The target is an Hpt domain-containing protein from Spirochaetota.

Target sequence: MMTVNTAEALARLDDDREIYEELIEAFLQDSPADMNNLRTAVSALDMVKIAYHAHKIKGAALTLGAERLSNCAEILEKAARKEEAADYPALFRDMEAEYTTAAEELASFNRSR

Starting nanobody, numbered sequentially along the chain: EVQLVESGGGLVQAGGSLRLSCAASGFTLSNALTYWYRQAPGKEREWVAAIGTGGNILYADSVKGRFTISRDNSKNTVYLQMNSLKPEDTAVYYCNVLRITSGGALSDYWGQGTQVTVSS

In silico complex, binder last:
Amino acid sequence: MMTVNTAEALARLDDDREIYEELIEAFLQDSPADMNNLRTAVSALDMVKIAYHAHKIKGAALTLGAERLSNCAEILEKAARKEEAADYPALFRDMEAEYTTAAEELASFNRSR
Amino acid sequence: EVQLVESGGGLVQAGGSLRLSCAASGFTLSNALTYWYRQAPGKEREWVAAIGTGGNILYADSVKGRFTISRDNSKNTVYLQMNSLKPEDTAVYYCNVLRITSGGALSDYWGQGTQVTVSS
């Protein structure tokens, strides 16, 4: 079952598939480093860095139509900004699962010509 | 092989103290995130304290001020000092250690658990 709403994302871009594909390419290129940095920040319980990297992924996910990923990233970001007493590994694993699914769906979208 | 051994549980009267230990072999705890969890019968597992790779510490509200987490790198051991124990602290306590593998995944390891029983 697809989790990325590519049709809605395309519609917001006036159906400009070339722009959407370029945004996907940028995301797939940049997001692995952001996810790695987030993993490291979680391991250190570094709330400032957790919030920063989760925020970056949230913004990109919204733009691309990856709403589940964006929602998980927002939960993690807000918990970290409030310095909440939370199970950060669990929140991160939820986000990581949605990231993996969204990234594969987006890569498949660009491969389907 | 990674191994985690919890110890230090037991029976104690309310108001008493216990110190739990989580001793690790096969990797270095200062390079990992350690969470202490507990699970009472019929309840979901809940976290109580955590210490990160850089020494940042987090406590659940229910134990803040009563529990202290610490790490002794020379013994590769994380401790949970539990003071002012209450009957509601009764549970099996587990240490959970999370490390980043060479593939970038966050892998977790669990100990066998140690029983803490607080009598009224």

All structures and effects on binding described here come from calculation, and none has been measured.

## Candidate 1: D108→E

The binder mutation D108→E, in CDR3, leaves predicted affinity essentially unchanged. Aspartate and glutamate both form a salt bridge with target R93, so the extra methylene appears to add nothing. The starting sequence remains the working design.

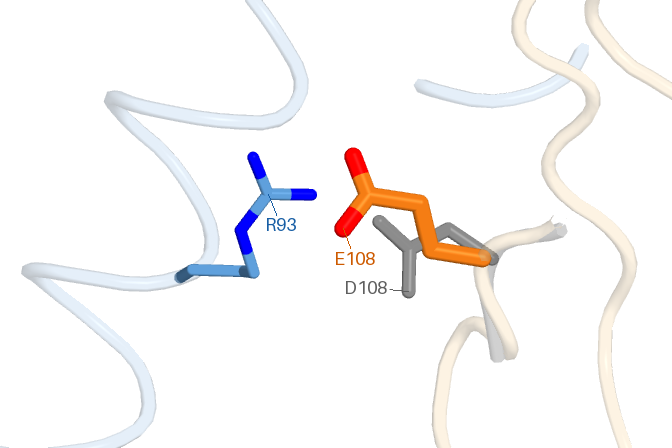
Binder D108→E beside target R93, with the old side chain in gray, the new one in orange and the target in blue. Here and below, any dashes link polar atoms that lie close in one sampled model; the discussion ignores those that don't recur across predictions.

## Candidate 2: L58→M

L58→M, in CDR2, is computed to be neutral and is not kept. Leucine packs against target L45, M47 and Y88, while methionine retains L45 and Y88 and trades M47 for A85. A flexible hydrophobic side chain of similar size seems to serve this patch equally well.

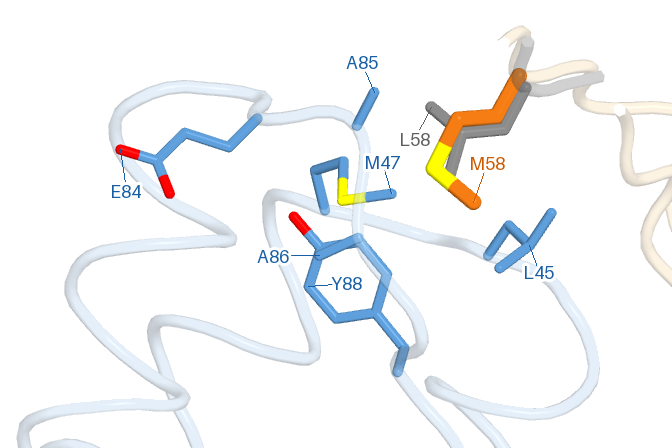
Binder L58→M with target L45, M47, E84, A85, A86 and Y88.

## Candidate 3: L58→R and D108→A

Combining L58→R with D108→A is strongly disfavored by the calculation. The candidate cannot be placed reliably on the target, so its new contacts are unknown. Arginine would bring a charge to the hydrophobic patch around target L45, and alanine cannot form the salt bridge with target R93, but the two effects are not separated.

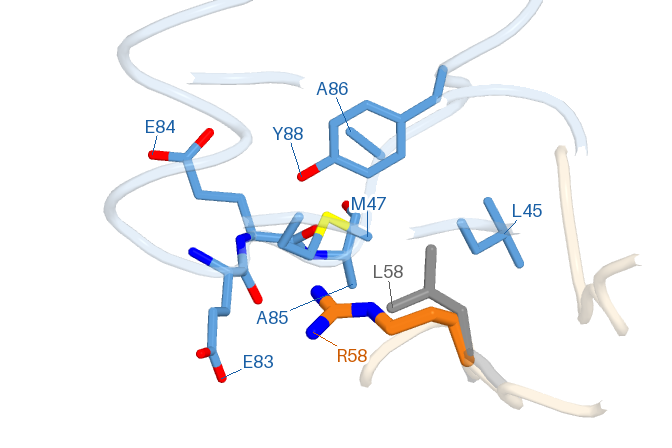
Binder L58→R, superimposed on the earlier pose, near target L45, M47, E83 to A86 and Y88.

## Candidate 4: G52→R and T53→N

Predicted affinity is much lower with the CDR2 mutations G52→R and T53→N. In the working design, binder G52 grazes target S43, A44 and L45, while binder T53 rests against target S43 and shares a backbone hydrogen bond with it. No dependable binding mode emerges for the candidate. Arginine may be too large for the space beside glycine, although this pair cannot establish that.

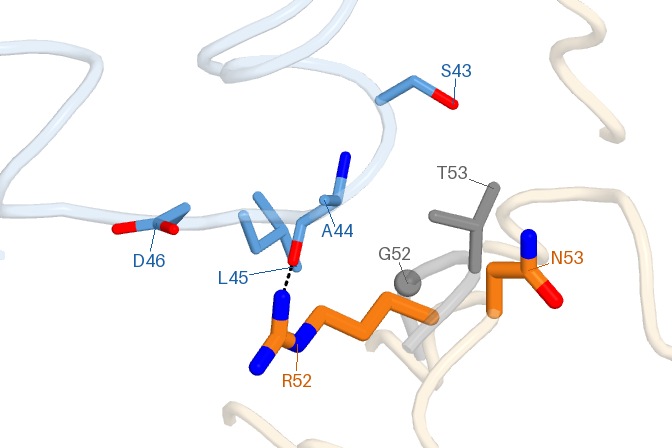
Binder G52→R and T53→N with target S43, A44, L45 and D46.

## Candidate 5: Y35→W and I51→L

Y35→W in CDR1, together with I51→L in CDR2, is computed to be highly unfavorable. Tryptophan preserves packing against target D87 and P89 but loses the tyrosine's hydrogen bonds to the backbone of target A86 and Y88. Binder residue 51 makes only marginal contact with target L45 in either form. The missing hydroxyl is therefore the likelier cause, though it is not isolated.

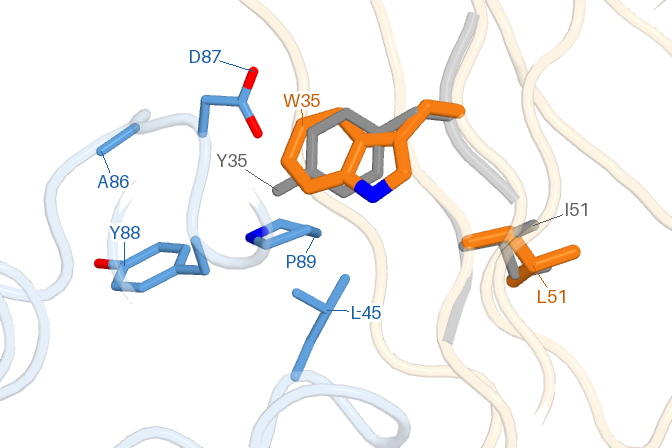
Binder Y35→W and I51→L with target L45, A86, D87, Y88 and P89.

## Candidate 6: T53→I

The calculation is indifferent to T53→I, and threonine stays. Both residues lie against target S43 and make the same backbone-to-backbone hydrogen bond with it. That bond needs no side-chain hydroxyl, which may explain why another β-branched residue is tolerated.

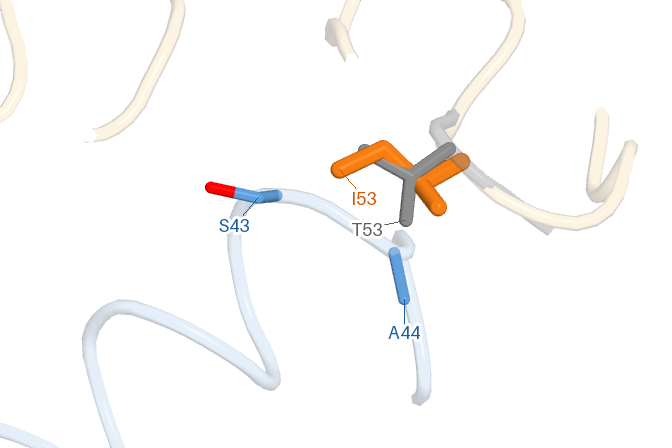
Binder T53→I beside target S43 and A44.

## Candidate 7: L33→N and G104→L

With L33→N in CDR1 and G104→L in CDR3, predicted affinity is far lower. Binder L33 originally packs against target V42, S43, L45 and P89, and binder G104 makes a backbone hydrogen bond to target R39. The candidate's pose is too uncertain to interpret. A polar amide may suit the largely nonpolar site poorly, and replacing glycine may distort CDR3.

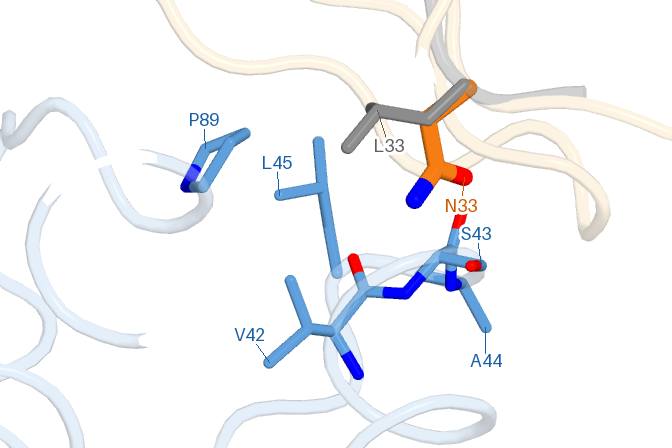
Binder L33→N, overlaid on the earlier pose, with target V42, S43, A44, L45 and P89.

## Candidate 8: L98→H

L98→H, in CDR3, is computed to be favorable. Histidine keeps the leucine's packing against target P89 and adds a hydrogen bond to target R93. Elsewhere, binder I100 loses contact with target T40, and binder D108 loses its salt bridge with target R93. The new hydrogen bond appears to outweigh these losses, and this candidate becomes the working design.

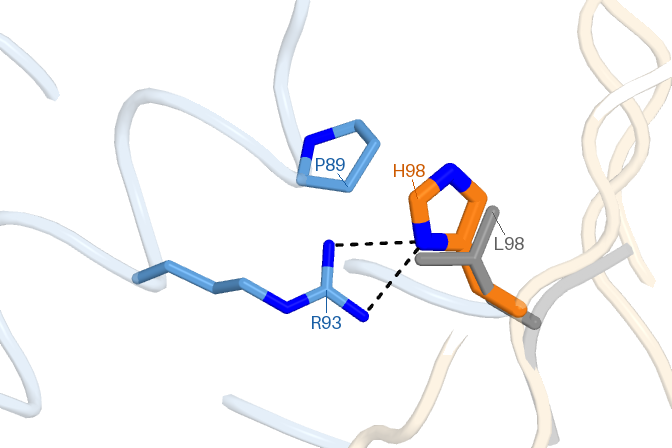
Binder L98→H with target P89 and R93.

## Candidate 9: H98→N

Predicted affinity is about the same after H98→N, so histidine is retained. Asparagine likewise contacts target P89 and hydrogen-bonds to target R93. This suggests that the position benefits from a hydrogen-bond acceptor and does not require a ring.

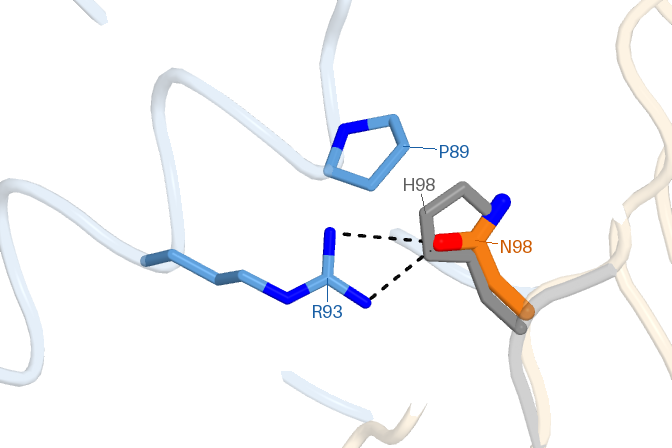
Binder H98→N with target P89 and R93.

## Candidate 10: L58→D

The single mutation L58→D is strongly disfavored by the calculation. No reliable complex is obtained, but the loss can be assigned to position 58. A short, charged side chain probably cannot replace the leucine's packing against target L45, M47 and Y88, and burying a carboxylate there would carry a desolvation cost.

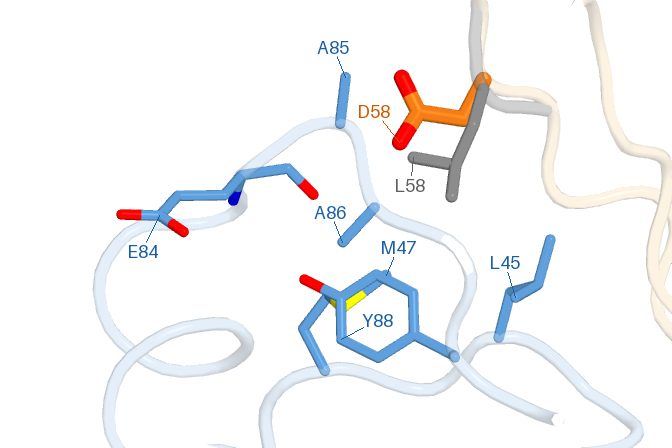
Binder L58→D, placed on the earlier pose, with target L45, M47, E84 to A86 and Y88.

## Candidate 11: L106→V

Predicted affinity is lower with L106→V, in CDR3. Leucine packs against target R39 and F92 and makes a backbone hydrogen bond to target R93, whereas valine keeps only the R39 contact. The shorter side chain apparently cannot reach F92, and its β-branching may shift the loop backbone.

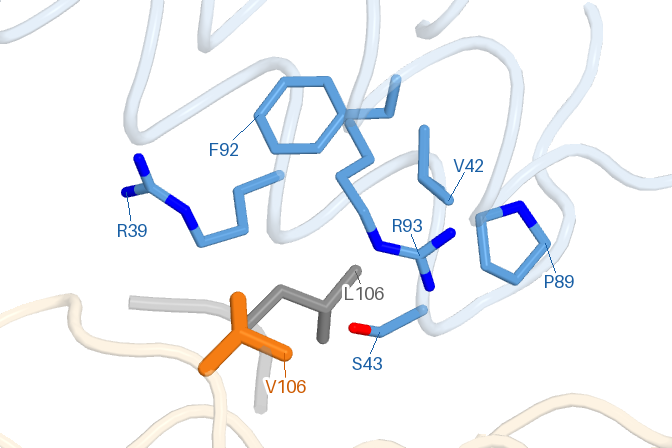
Binder L106→V with target R39, V42, S43, P89, F92 and R93.

## Candidate 12: Y59→W

Y59→W, in CDR2, has no appreciable computed effect and is not carried forward. Either ring only brushes target A85, consistent with a peripheral position that contributes little to the interface.

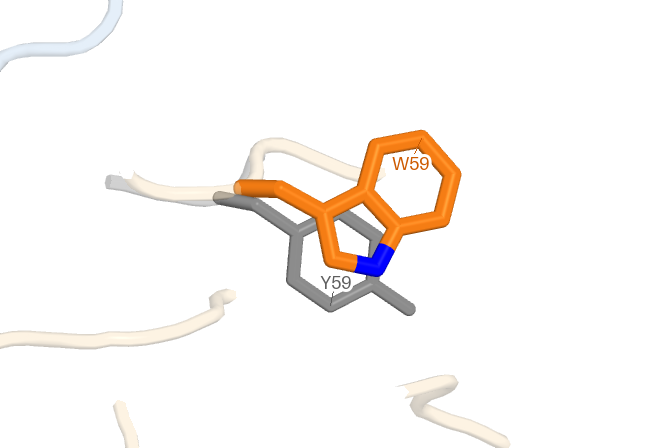
Binder Y59→W, with no target residue near enough to be drawn.

## Candidate 13: L33→V and T53→N

The pair L33→V and T53→N is computed to be very unfavorable. Valine still contacts target S43 and L45 but no longer reaches V42 or P89. Asparagine preserves the interactions with target S43 and adds packing against A44. The contacts point to the shortened residue 33 as the main cost, although neither mutation is tested alone.

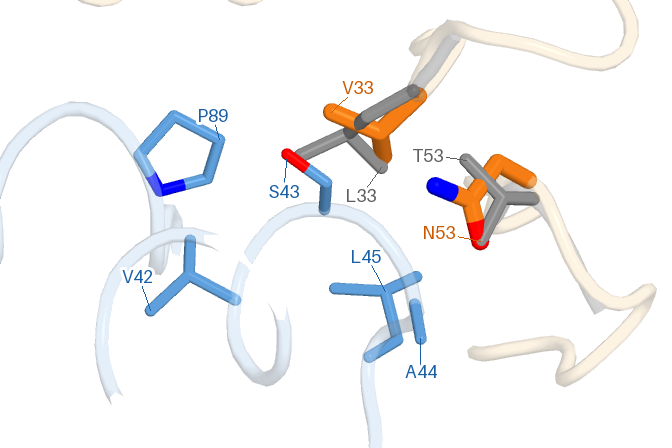
Binder L33→V and T53→N with target V42, S43, A44, L45 and P89.

## Candidate 14: L58→Y and I100→G

Predicted affinity is much lower when L58→Y accompanies the CDR3 mutation I100→G. Tyrosine keeps contact with target L45 and M47 but loses Y88, and glycine gives up nearly all of the isoleucine's packing against target R39. Either loss could matter, as could the flexibility that glycine adds to the loop.

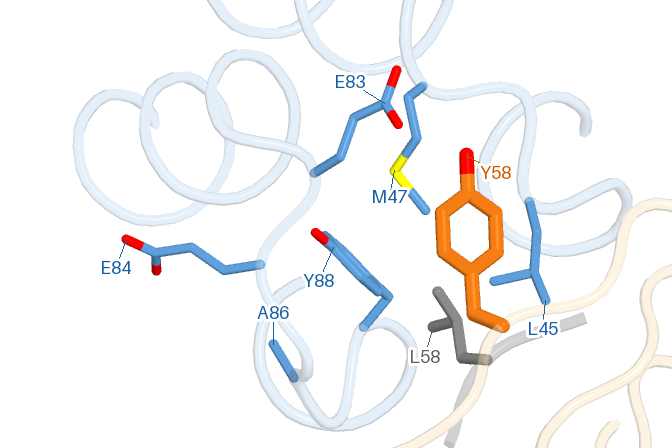
Binder L58→Y with target L45, M47, E83, E84, A86 and Y88.

## Candidate 15: S107→A and D108→E

The CDR3 pair S107→A and D108→E is favored by the calculation, and both mutations join H98 in the working design. Binder residue 107 only skims target R93 before and after, while residue 108 goes from packing against that arginine to scarcely reaching it. These contacts do not explain the gain. D108→E alone is neutral in candidate 1, but that background has L98, so neither mutation can take the credit.

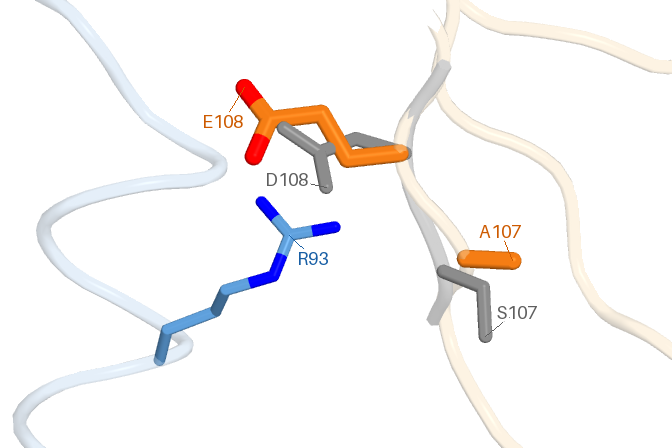
Binder S107→A and D108→E near target R93.

## Candidate 16: H98→L

The reversion H98→L is computed to be unfavorable. Leucine maintains packing against target P89 but cannot make the side-chain hydrogen bond to target R93. Together with candidates 8 and 9, this supports the inference that the bond accounts for the advantage of a polar residue here.

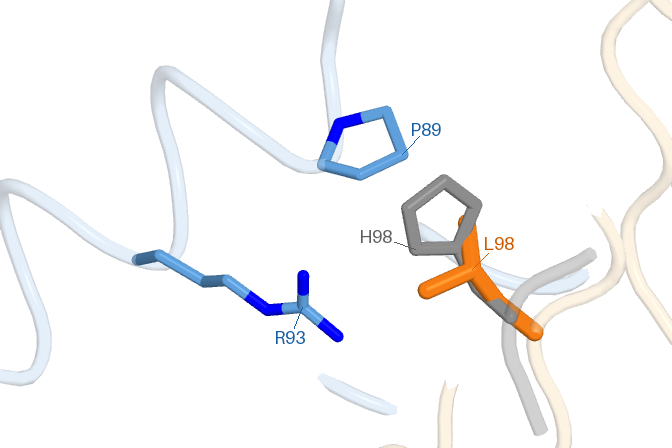
Binder H98→L with target P89 and R93.

## Candidate 17: Y35→H and L58→F

Y35→H with L58→F gives far lower predicted affinity. Histidine keeps contact with target P89 but loses both the packing against D87 and the hydrogen bonds to the A86 and Y88 backbone. Phenylalanine, like tyrosine at position 58, contacts target L45 and M47 but not Y88. Binder W47 also loses target A86, and binder L106 loses target F92, suggesting a wider shift that cannot be assigned to either mutation.

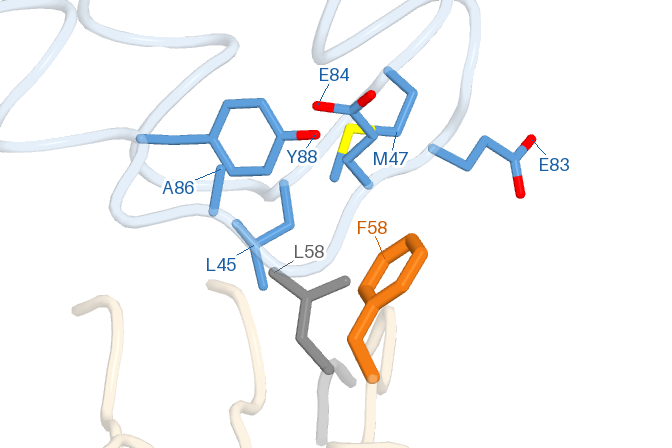
Binder L58→F with target L45, M47, E83, E84, A86 and Y88.

## Final design and target preferences

The best design is candidate 15, which carries L98→H, S107→A and D108→E. Its predicted affinity is much higher than that of the starting nanobody, and its interface is modelled with confidence.

Final sequence: EVQLVESGGGLVQAGGSLRLSCAASGFTLSNALTYWYRQAPGKEREWVAAIGTGGNILYADSVKGRFTISRDNSKNTVYLQMNSLKPEDTAVYYCNVHRITSGGALAEYWGQGTQVTVSS

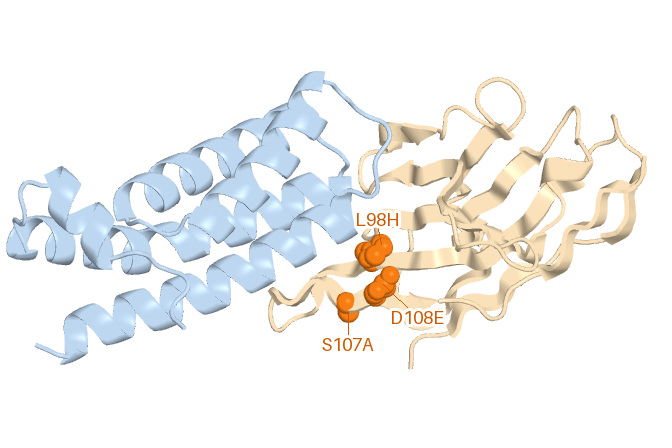
The final complex, with the target in pale blue, the binder in pale orange and the side chains that differ from the start as orange spheres.

The predictions favor medium-sized hydrophobic side chains around target L45. Binder L33 spans target V42, S43, L45 and P89, and binder L58 covers target L45, M47 and Y88, with methionine an acceptable substitute at 58. Along the target loop from A85 to D87 and the start of the next helix, binder Y35 supplies both packing and hydrogen bonds to the target backbone. Binder Y37 and W47 also engage this loop, and binder N56 hydrogen-bonds to the backbone of target A44 and L45, but these three positions are not varied.

In CDR3, the predictions favor a hydrogen-bond acceptor at 98, either histidine or asparagine, that sits against target P89 and engages R93. They also favor the reach of leucine at 106, which joins binder I100 and G104 around target R39. The salt bridge from binder residue 108 appears dispensable, and positions 53 and 59 tolerate isoleucine and tryptophan, respectively.

The clearest changes to avoid, each disfavored on its own in the calculation, are aspartate at binder position 58, valine at 106 and leucine at 98. Evidence from paired mutations is less direct, but it argues against smaller or polar residues at 33, replacing the tyrosine at 35, arginine or aromatic rings at 58, glycine at 100, and bulky side chains in place of G52 or G104.